# Designing a nanobody against a dinitrogenase iron-molybdenum cofactor biosynthesis protein

The target was a dinitrogenase iron-molybdenum cofactor biosynthesis protein from the Terrabacteria group.

Target sequence, possibly a single domain: MRIAIPVQNNTKDTKVSTSFGRSPYFLIFDIKENVTQYIVNTAKDAQGGAGIKASQIIIDNKADVVITPQCGNNAYEVLKEAGIEVLESKGDIVEKNIIYYQNQKLNSLTDVHAGFHGAK

Starting nanobody, numbered sequentially along the chain: QVQLVESGGGSVQAGGSLRLSCAASGTTVSRVWKGWFRQAPGKEREGVAALSNDGSTTYYADSVKGRFTVSLDNAKNTVYLQMNSLKPEDTALYYCAAVYTFFDIGLDPEDYAYWGQGTQVTVSA

Modelled complex:
């Protein structure tokens, strides 16, 4: 089980990014191996289609779940077709969202944000 | 799925000792942050001791420092709580808990995801 989270920095005290497609980094946490890595999001500099390109980076890094405050329709469809679950983050603390996932306290993004309204 | 089973509870006189065990399955103890918690009747669940993934960091509640020791047996996939110099106020249901995290966490029950059923410790005056 590999969890992907858009994050602002590549440090342990980073926050969840409010932008999925243009986040500076993705945090990848392999839950069973207890391995963490930070991936530079090269899509952040794209002239267009950052969300779709970022979704491909997530797929290439073998994530099973994305925890994000928001996700655009096109990015969401790419992730869903790849079999990746998209969950809505609660607040911007990365540690808390990883705990919420394990306690089954996160909602599916599509169940909560029909039409993909902005996240908190 | 992570499963935790506590054992080793019982009744003891004040000043006595007990060793609690927490057998883990569905994971290895080196991959999780582990904690011991207790709940006395009519009180909230409180943290007793915690141990990092690799065992290099420990936390103890002030009320048990110097009396309780948390340890690992990786070969048996088991976490221990050695309880010495027991007092009547240590009487409680003791729980083992775990969570996958790379963060340094402590004794807050809300930071843990997987829980055992508990083992009763009763300390007579």
């Amino acid at each position: 089980m590999r969890i992907a989270i858009p994050v602002q920095n590549n440090t342990k005290d980073t926050k969840v990014s409010t932008s999925f497609g243009r986040s500076p980094y993705f945090l990848i946490f392999d839950i069973k191996e207890n391995v963490t890595q930070y991936i530079v999001n090269t899509a952040k500099d794209a002239q267009g289609g950052a969300g779709i390109k970022a979704s491909q980076i997530i797929i290439d890094n073998k994530a099973d779940v994305v925890i994000t405050p928001q996700c655009g329709n096109n990015a969401y469809e790419v992730l869903k077709e790849a079999g990746i679950e998209v969950l809505e983050s609660k607040g911007d603390i990365v540690e808390k969202n990883i705990i919420y996932y394990q306690n089954q306290k996160l909602n599916s993004l599509t169940d909560v944000h029909a039409g993909f309204h902005g996240a908190k | 799925q992570v499963q935790l089973v506590e054992s080793g509870g019982g009744s003891v006189q004040a000043g006595g000792s007990l060793r609690l065990s927490c057998a883990a399955s569905g994971t290895t103890v080196s991959r999780v942050w582990k904690g011991w918690f207790r709940q006395a009747p009519g009180k909230e669940r409180e943290g007793v001791a915690a141990l990092s993934n690799d065992g290099s960091t420990t936390y103890y509640a002030d009320s048990v420092k110097g009396r309780f020791t948390v340890s690992l047996d990786n070969a048996k996939n088991t976490v221990y709580l050695q309880m010495n110099s027991l007092k009547p106020e240590d009487t409680a249901l003791y729980y083992c808990a775990a969570v996958y995290t790379f963060f340094d966490i402590g004794l807050d029950p809300e930071d843990y995801a997987y829980w055992g059923q508990g083992t009763q410790v009763t300390v007579s005056a």

All structures and changes in binding were predicted computationally, and none was confirmed by measurement.

## The charged contacts

Modeling suggested that, upon D111N in trial 1, the binder retained about the same affinity for the target. D111, in CDR3, had formed a salt bridge with target K96 while lying near the like charge of target E95. Asparagine made a hydrogen bond to K96 instead and still packed against target I99. Removing the charge may have given up an attraction and a repulsion of similar weight. The starting design remained the running best.

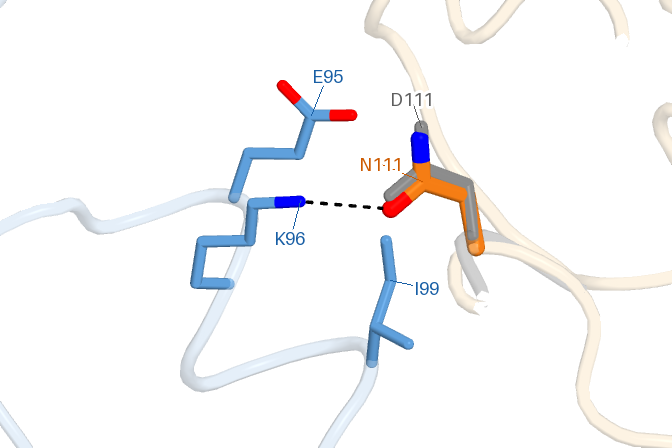
D111N beside target E95, K96 and I99, with the old side chain in gray, the new one in orange and target residues in blue. The close-ups each come from a single predicted structure, whose polar contacts are dashed; the text goes by what most predictions agree on, which may be fewer bonds.

R31N, in trial 2, appeared highly detrimental to predicted binding. R31, in CDR1, had rested against target K32, hydrogen-bonded to its backbone and formed a salt bridge with target E33. The variant could not be placed reliably on the target and was dropped. Asparagine is short and neutral, so it probably could not replace arginine's hold on this loop.

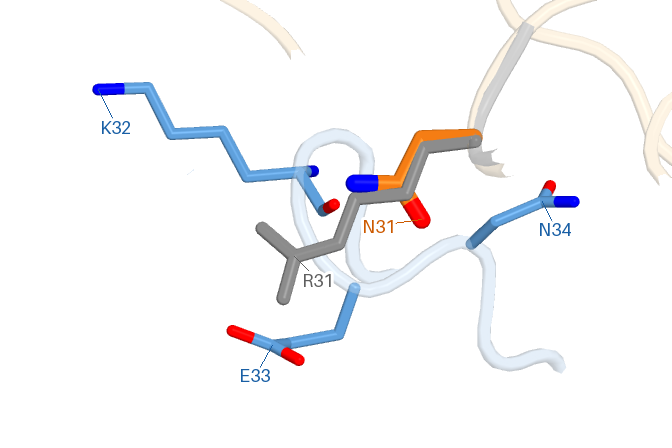
R31N overlaid on the earlier pose, with target K32, E33 and N34.

## The aromatic residues of CDR3

Trial 3 modeled R31N+F102I, which appeared to impair binding severely. Binder F102 had packed against target K12, L27, F29, T36 and I98, with a backbone hydrogen bond to K12. Isoleucine offers less surface to such a broad patch. However, R31N alone had already left the binding mode uncertain, as it was here, so the effect of F102I could not be judged. Neither mutation was kept.

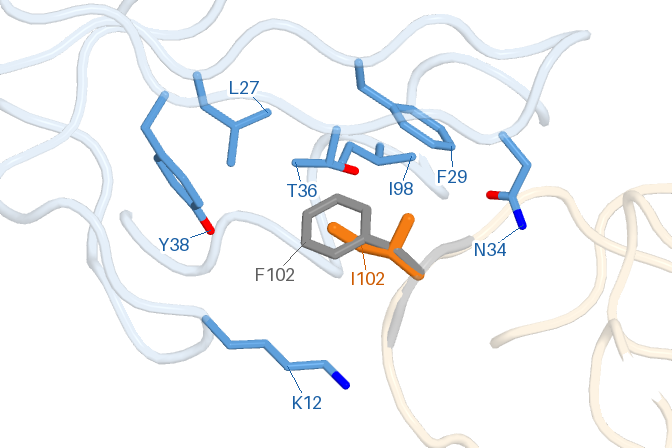
F102I overlaid on the earlier pose, among target residues including K12, L27, F29 and I98.

With Y100T in trial 4, modeling suggested that the binder lost much of its affinity. Binder Y100 had lain against target F29, I31 and Q102, and its backbone had hydrogen-bonded to Q102. No dependable complex emerged with threonine, whose small, branched side chain probably could not span the surface covered by the ring. The tyrosine stayed.

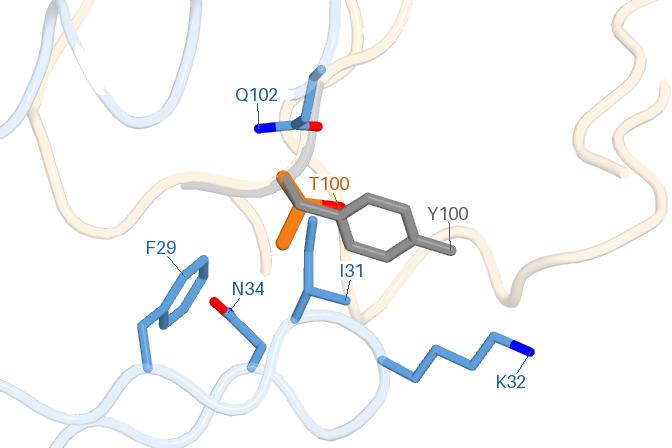
Y100T overlaid on the earlier pose, with target F29, I31 and Q102.

In trial 5, Y100W+Y114L appeared very harmful to modeled binding. Tryptophan kept an aromatic ring at binder position 100 but enlarged it, while leucine replaced a tyrosine that had only grazed target Q102. The variant had no clear placement and was discarded. The larger ring may have fitted poorly against target F29 and I31, although either mutation could have been responsible.

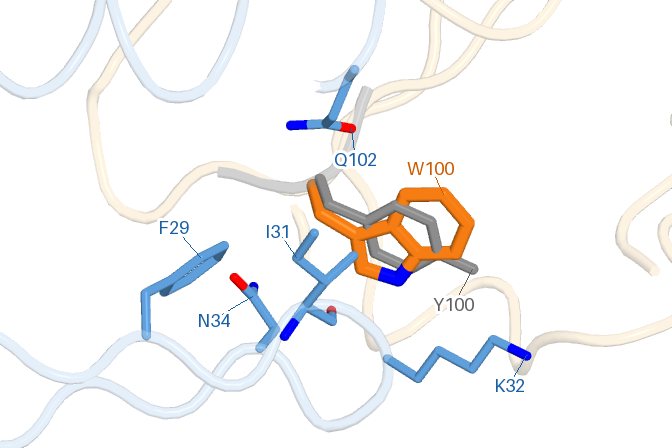
Y100W with target F29, I31 and Q102.

The mutation modeled in trial 6 was F103L, and it appeared to weaken binding greatly. Binder F103 had packed against target K12 and against V94 and E95 on the helix. Leucine preserved the hydrophobic character, yet the position of the binder became uncertain. This suggested a need for the size or flat face of the phenyl ring, and F103 was retained.

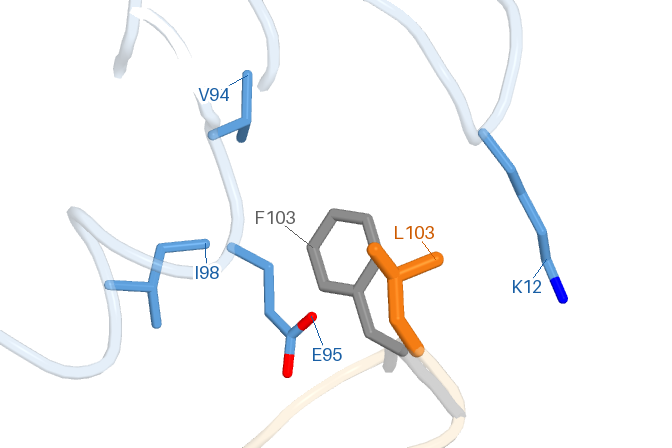
F103L with target K12, V94, E95 and I98.

Modeling in trial 7 suggested that, upon T28P+F102W, the binder gained affinity. W102 kept the packing against target L27, F29 and I98 and reached target V94, while giving up the contacts with K12 and T36. The larger indole plausibly suited this hydrophobic patch between strand and helix. Position 28, in CDR1, made no consistent target contact as either residue, but proline may have stiffened the loop, so neither mutation could take sole credit.

Neighboring contacts shifted too. Binder R31 and T101 gained backbone hydrogen bonds to target N34, and R31 now packed on target E33. Binder F103 left target V94, and D111 no longer lay close to target E95. The double mutant became the running best.

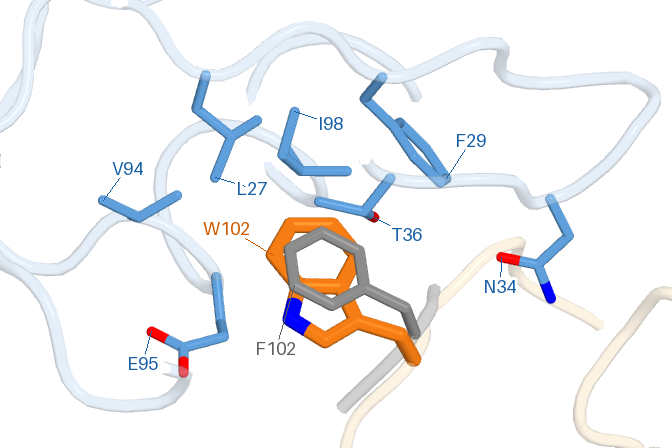
F102W among target residues including L27, F29, V94 and I98.

F103K, in trial 8, appeared strongly unfavorable to predicted binding. In the running best, binder F103 packed against target E95. A lysine might in principle pair with that glutamate, but the model settled on no convincing arrangement. As with leucine, the loss of the ring seemed to matter, and a complementary charge did not make up for it. The mutation was dropped.

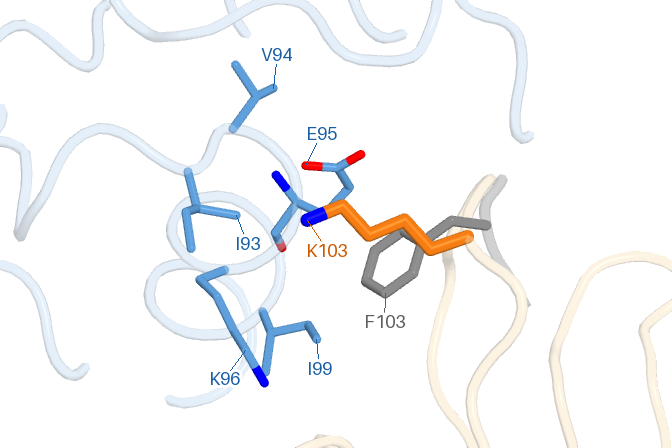
F103K overlaid on the earlier pose, with target V94, E95, K96 and I99.

## Along the target helix

Trial 9 modeled Y112S, which appeared to impair binding heavily. Binder Y112 had made a backbone hydrogen bond to target N103. Serine has the same backbone groups, so that contact did not explain why the complex became poorly defined. The tyrosine, which was kept, may have supported the shape of CDR3.

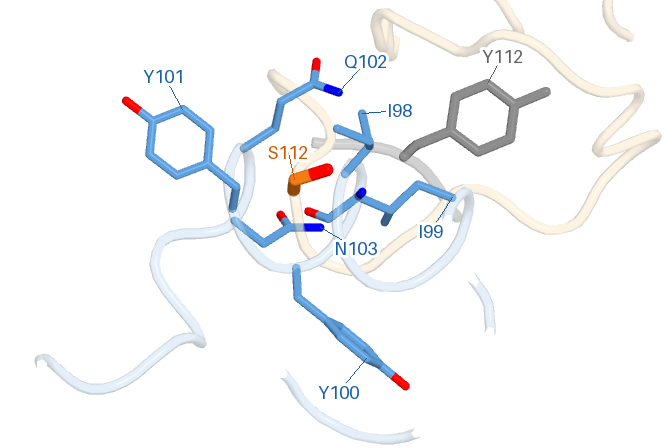
Y112S overlaid on the earlier pose, with target residues including I99, Q102 and N103.

Upon Y100K+Y114I in trial 10, modeling suggested a large loss of affinity. Lysine put a flexible, charged chain where binder Y100 had covered target F29 and I31, and isoleucine replaced the tyrosine at the fringe of target Q102. The variant lacked a trustworthy binding mode and was set aside. The two effects could not be separated, but the result agreed with a preference for tyrosine at position 100.

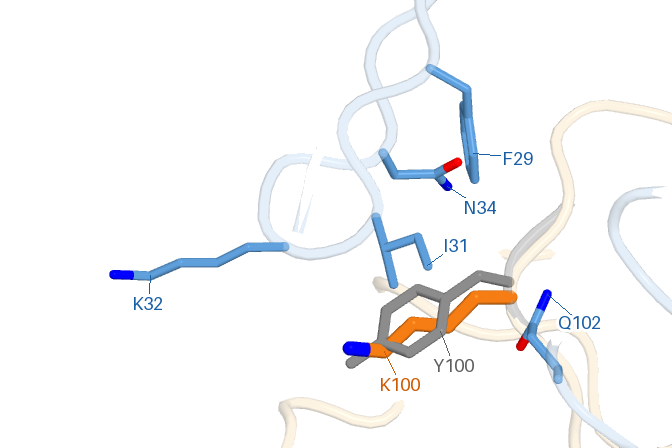
Y100K with target F29, I31 and Q102.

A113T, in trial 11, appeared detrimental to computed binding. Binder A113 had packed against target Q102, and threonine kept that contact while adding a hydrogen bond to target N103. Meanwhile, the backbone hydrogen bond to N103 passed from binder Y112 to binder E110. The bulkier side chain may have nudged the loop out of its preferred position, at a cost that the added bond did not repay. The running best was unchanged.

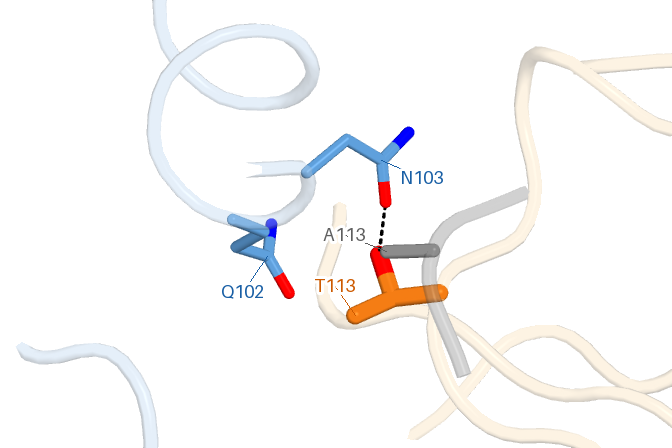
A113T with target Q102 and N103.

The substitution modeled in trial 12 was A113G, and it appeared to reduce binding sharply. Without the methyl group, the residue only brushed target Q102 and N103, although binder E110 again gained a backbone hydrogen bond to N103. Glycine removes packing surface and loosens a backbone. Taken with the threonine result, this suggested that alanine was close to the ideal size, and it was kept.

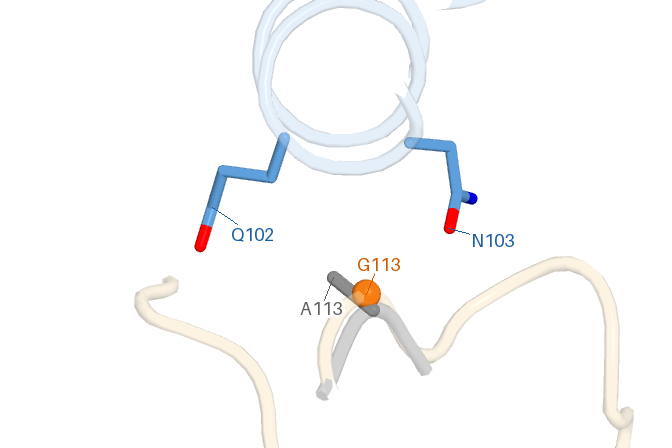
A113G with target Q102 and N103.

Modeling suggested that, upon V99I in trial 13, the binder gained affinity. The valine, in CDR3, had scarcely reached target I99 and Q102, whereas isoleucine packed against both. Its extra carbon probably filled a gap along the helix while preserving valine's branching next to the backbone. Binder F103 also gained packing on target I98, while binder R31 lost its backbone hydrogen bond to target N34 and binder Y100 lost its packing on target F29. This variant became the running best.

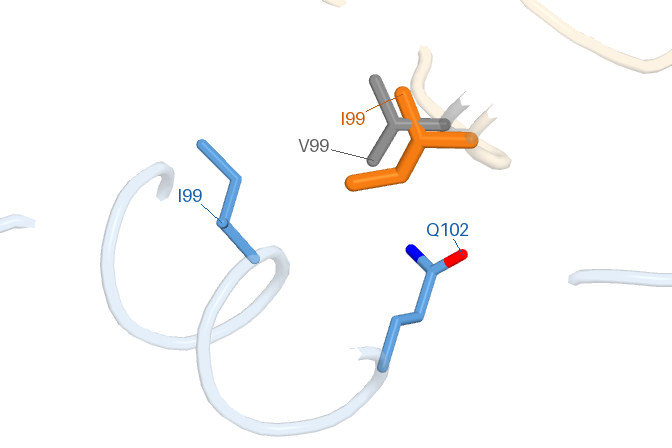
Binder V99I with target I99 and Q102.

In trial 14, I99L+A113L appeared very damaging to predicted binding. Leucine moved the branch point of the binder side chain that packed on target I99 and Q102, and a second leucine added bulk at position 113, also against Q102. No reliable complex was obtained, and the pair was dropped. Crowding at 113 would fit the threonine result, but the change of shape at 99 could also have contributed.

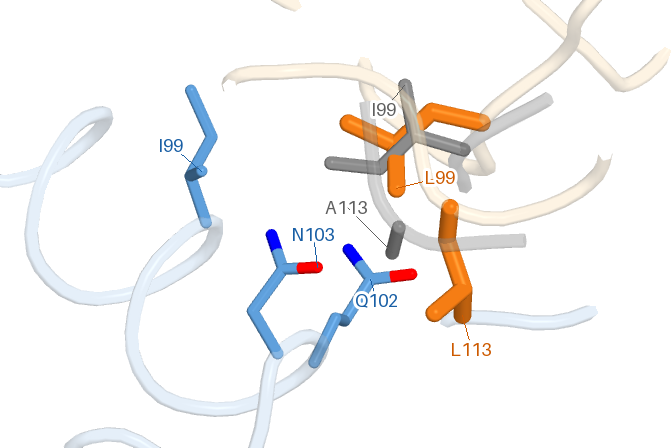
Binder I99L+A113L with target I99, Q102 and N103.

## The target's loop, helix and strands

Trial 15 modeled R31K+Y112M, which appeared to impair binding markedly. Binder R31 had been hydrogen-bonded to the backbone of target K32 and packed on E33, while binder Y112 had made its backbone bond to target N103. Lysine keeps the charge but lacks arginine's flat hydrogen-bonding group, and methionine lacks tyrosine's ring. Both positions had been sensitive on their own, so either mutation might explain the uncertain placement. Neither was carried forward.

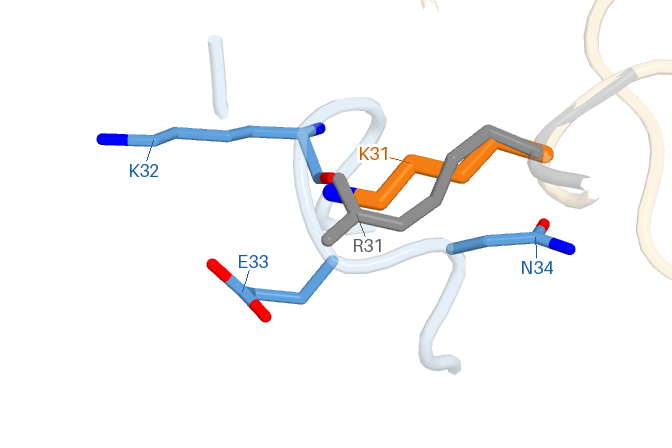
R31K overlaid on the earlier pose, with target K32, E33 and N34.

With F103Y+Y114F in trial 16, modeling suggested that the binder lost a great deal of affinity. The pair added a hydroxyl to the ring that now packed on target E95, I98 and I99, and removed one from the ring that skimmed target Q102. The complex was again ill defined, and the variant was discarded. A polar hydroxyl may have been hard to accommodate near the target isoleucines, but Y114F could not be excluded as the cause.

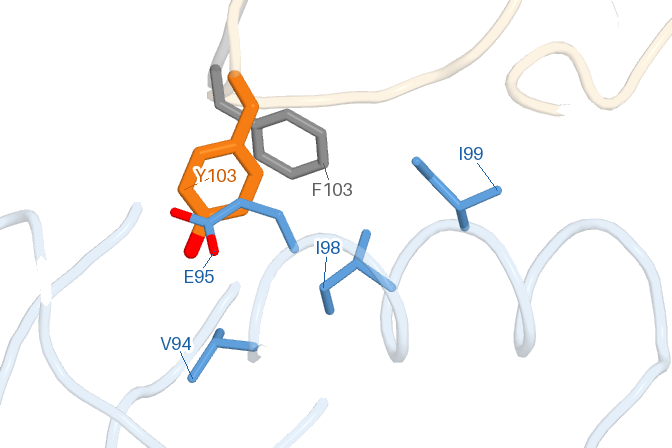
F103Y overlaid on the earlier pose, with target V94, E95, I98 and I99.

Y112R, in trial 17, appeared highly detrimental to modeled binding. Arginine could in principle have made the same backbone hydrogen bond to target N103, yet it gave no credible placement and was not kept. Since small and long replacements had fared alike, the ring of binder Y112 may have had a structural role that the target contacts did not reveal.

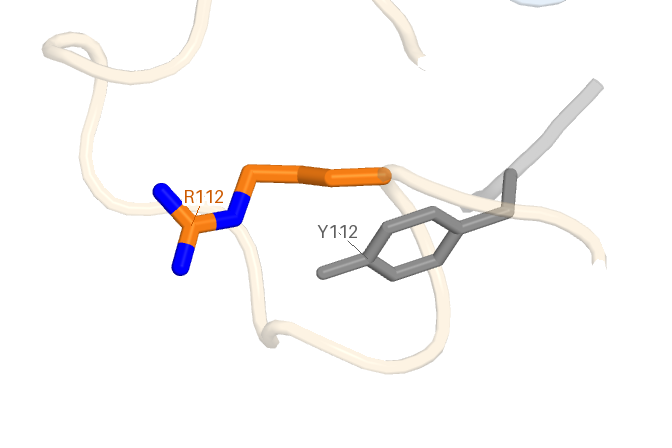
Y112R, with no target residue close enough to be drawn.

Trial 18 modeled T101A, which appeared to enhance binding. Binder T101, between the aromatic Y100 and W102, had made only glancing contact with target F29 and N34, and alanine lightly touched N34 alone. These contacts did not explain the gain, although a smaller residue may have let its neighbors settle more comfortably. The mutation was kept.

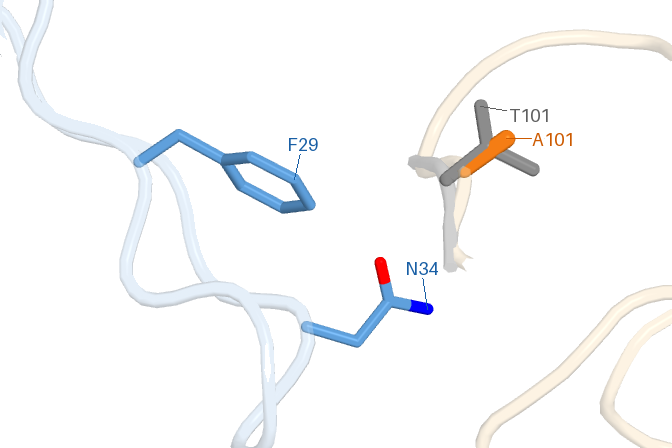
T101A with target F29 and N34.

## What the target asks of a binder

The best design overall carried T28P+V99I+T101A+F102W. It was predicted to bind far better than the starting nanobody, and its interface was modeled with confidence.

Final sequence: QVQLVESGGGSVQAGGSLRLSCAASGTPVSRVWKGWFRQAPGKEREGVAALSNDGSTTYYADSVKGRFTVSLDNAKNTVYLQMNSLKPEDTALYYCAAIYAWFDIGLDPEDYAYWGQGTQVTVSA

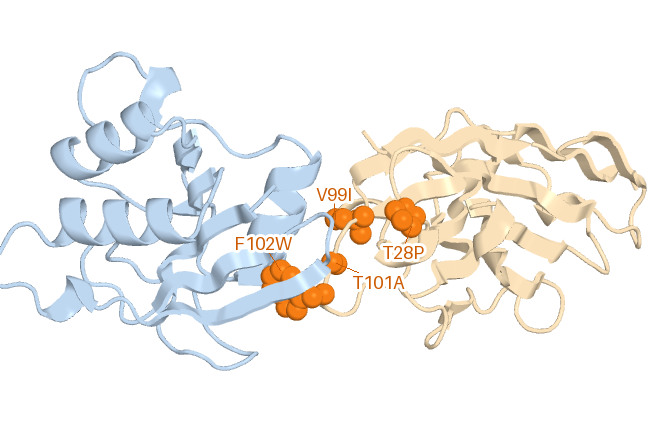
The final complex, with the target in pale blue, the binder in pale orange and the side chains that differ from the start as orange spheres.

The predictions favored a CDR3 that laid aromatic rings across the target's strands, loop and helix. In the final model, binder Y100 covered target I31, K32 and Q102, and W102 covered target L27, F29, T36, V94 and I98. Binder F103 lay along target E95, I98 and I99. Tryptophan at 102 was favored together with proline at 28, and their separate contributions remained unknown.

Around these rings, the predictions favored closely fitted aliphatic residues: isoleucine at binder position 99 against target I99 and Q102, and alanine at 101 and 113. They also favored arginine at 31, which hydrogen-bonded to the backbone of target K32 and formed a salt bridge with E33, and tyrosine at 112, whose backbone bonded to target N103. Position 111 accepted either aspartate or asparagine.

The changes to avoid, according to the predictions, were removing the rings at binder positions 100, 103 or 112, replacing R31 with a short neutral residue, and making position 113 larger or smaller. Every variant altered at 114 also fared poorly, but always alongside another mutation, so the needs of that position were unresolved.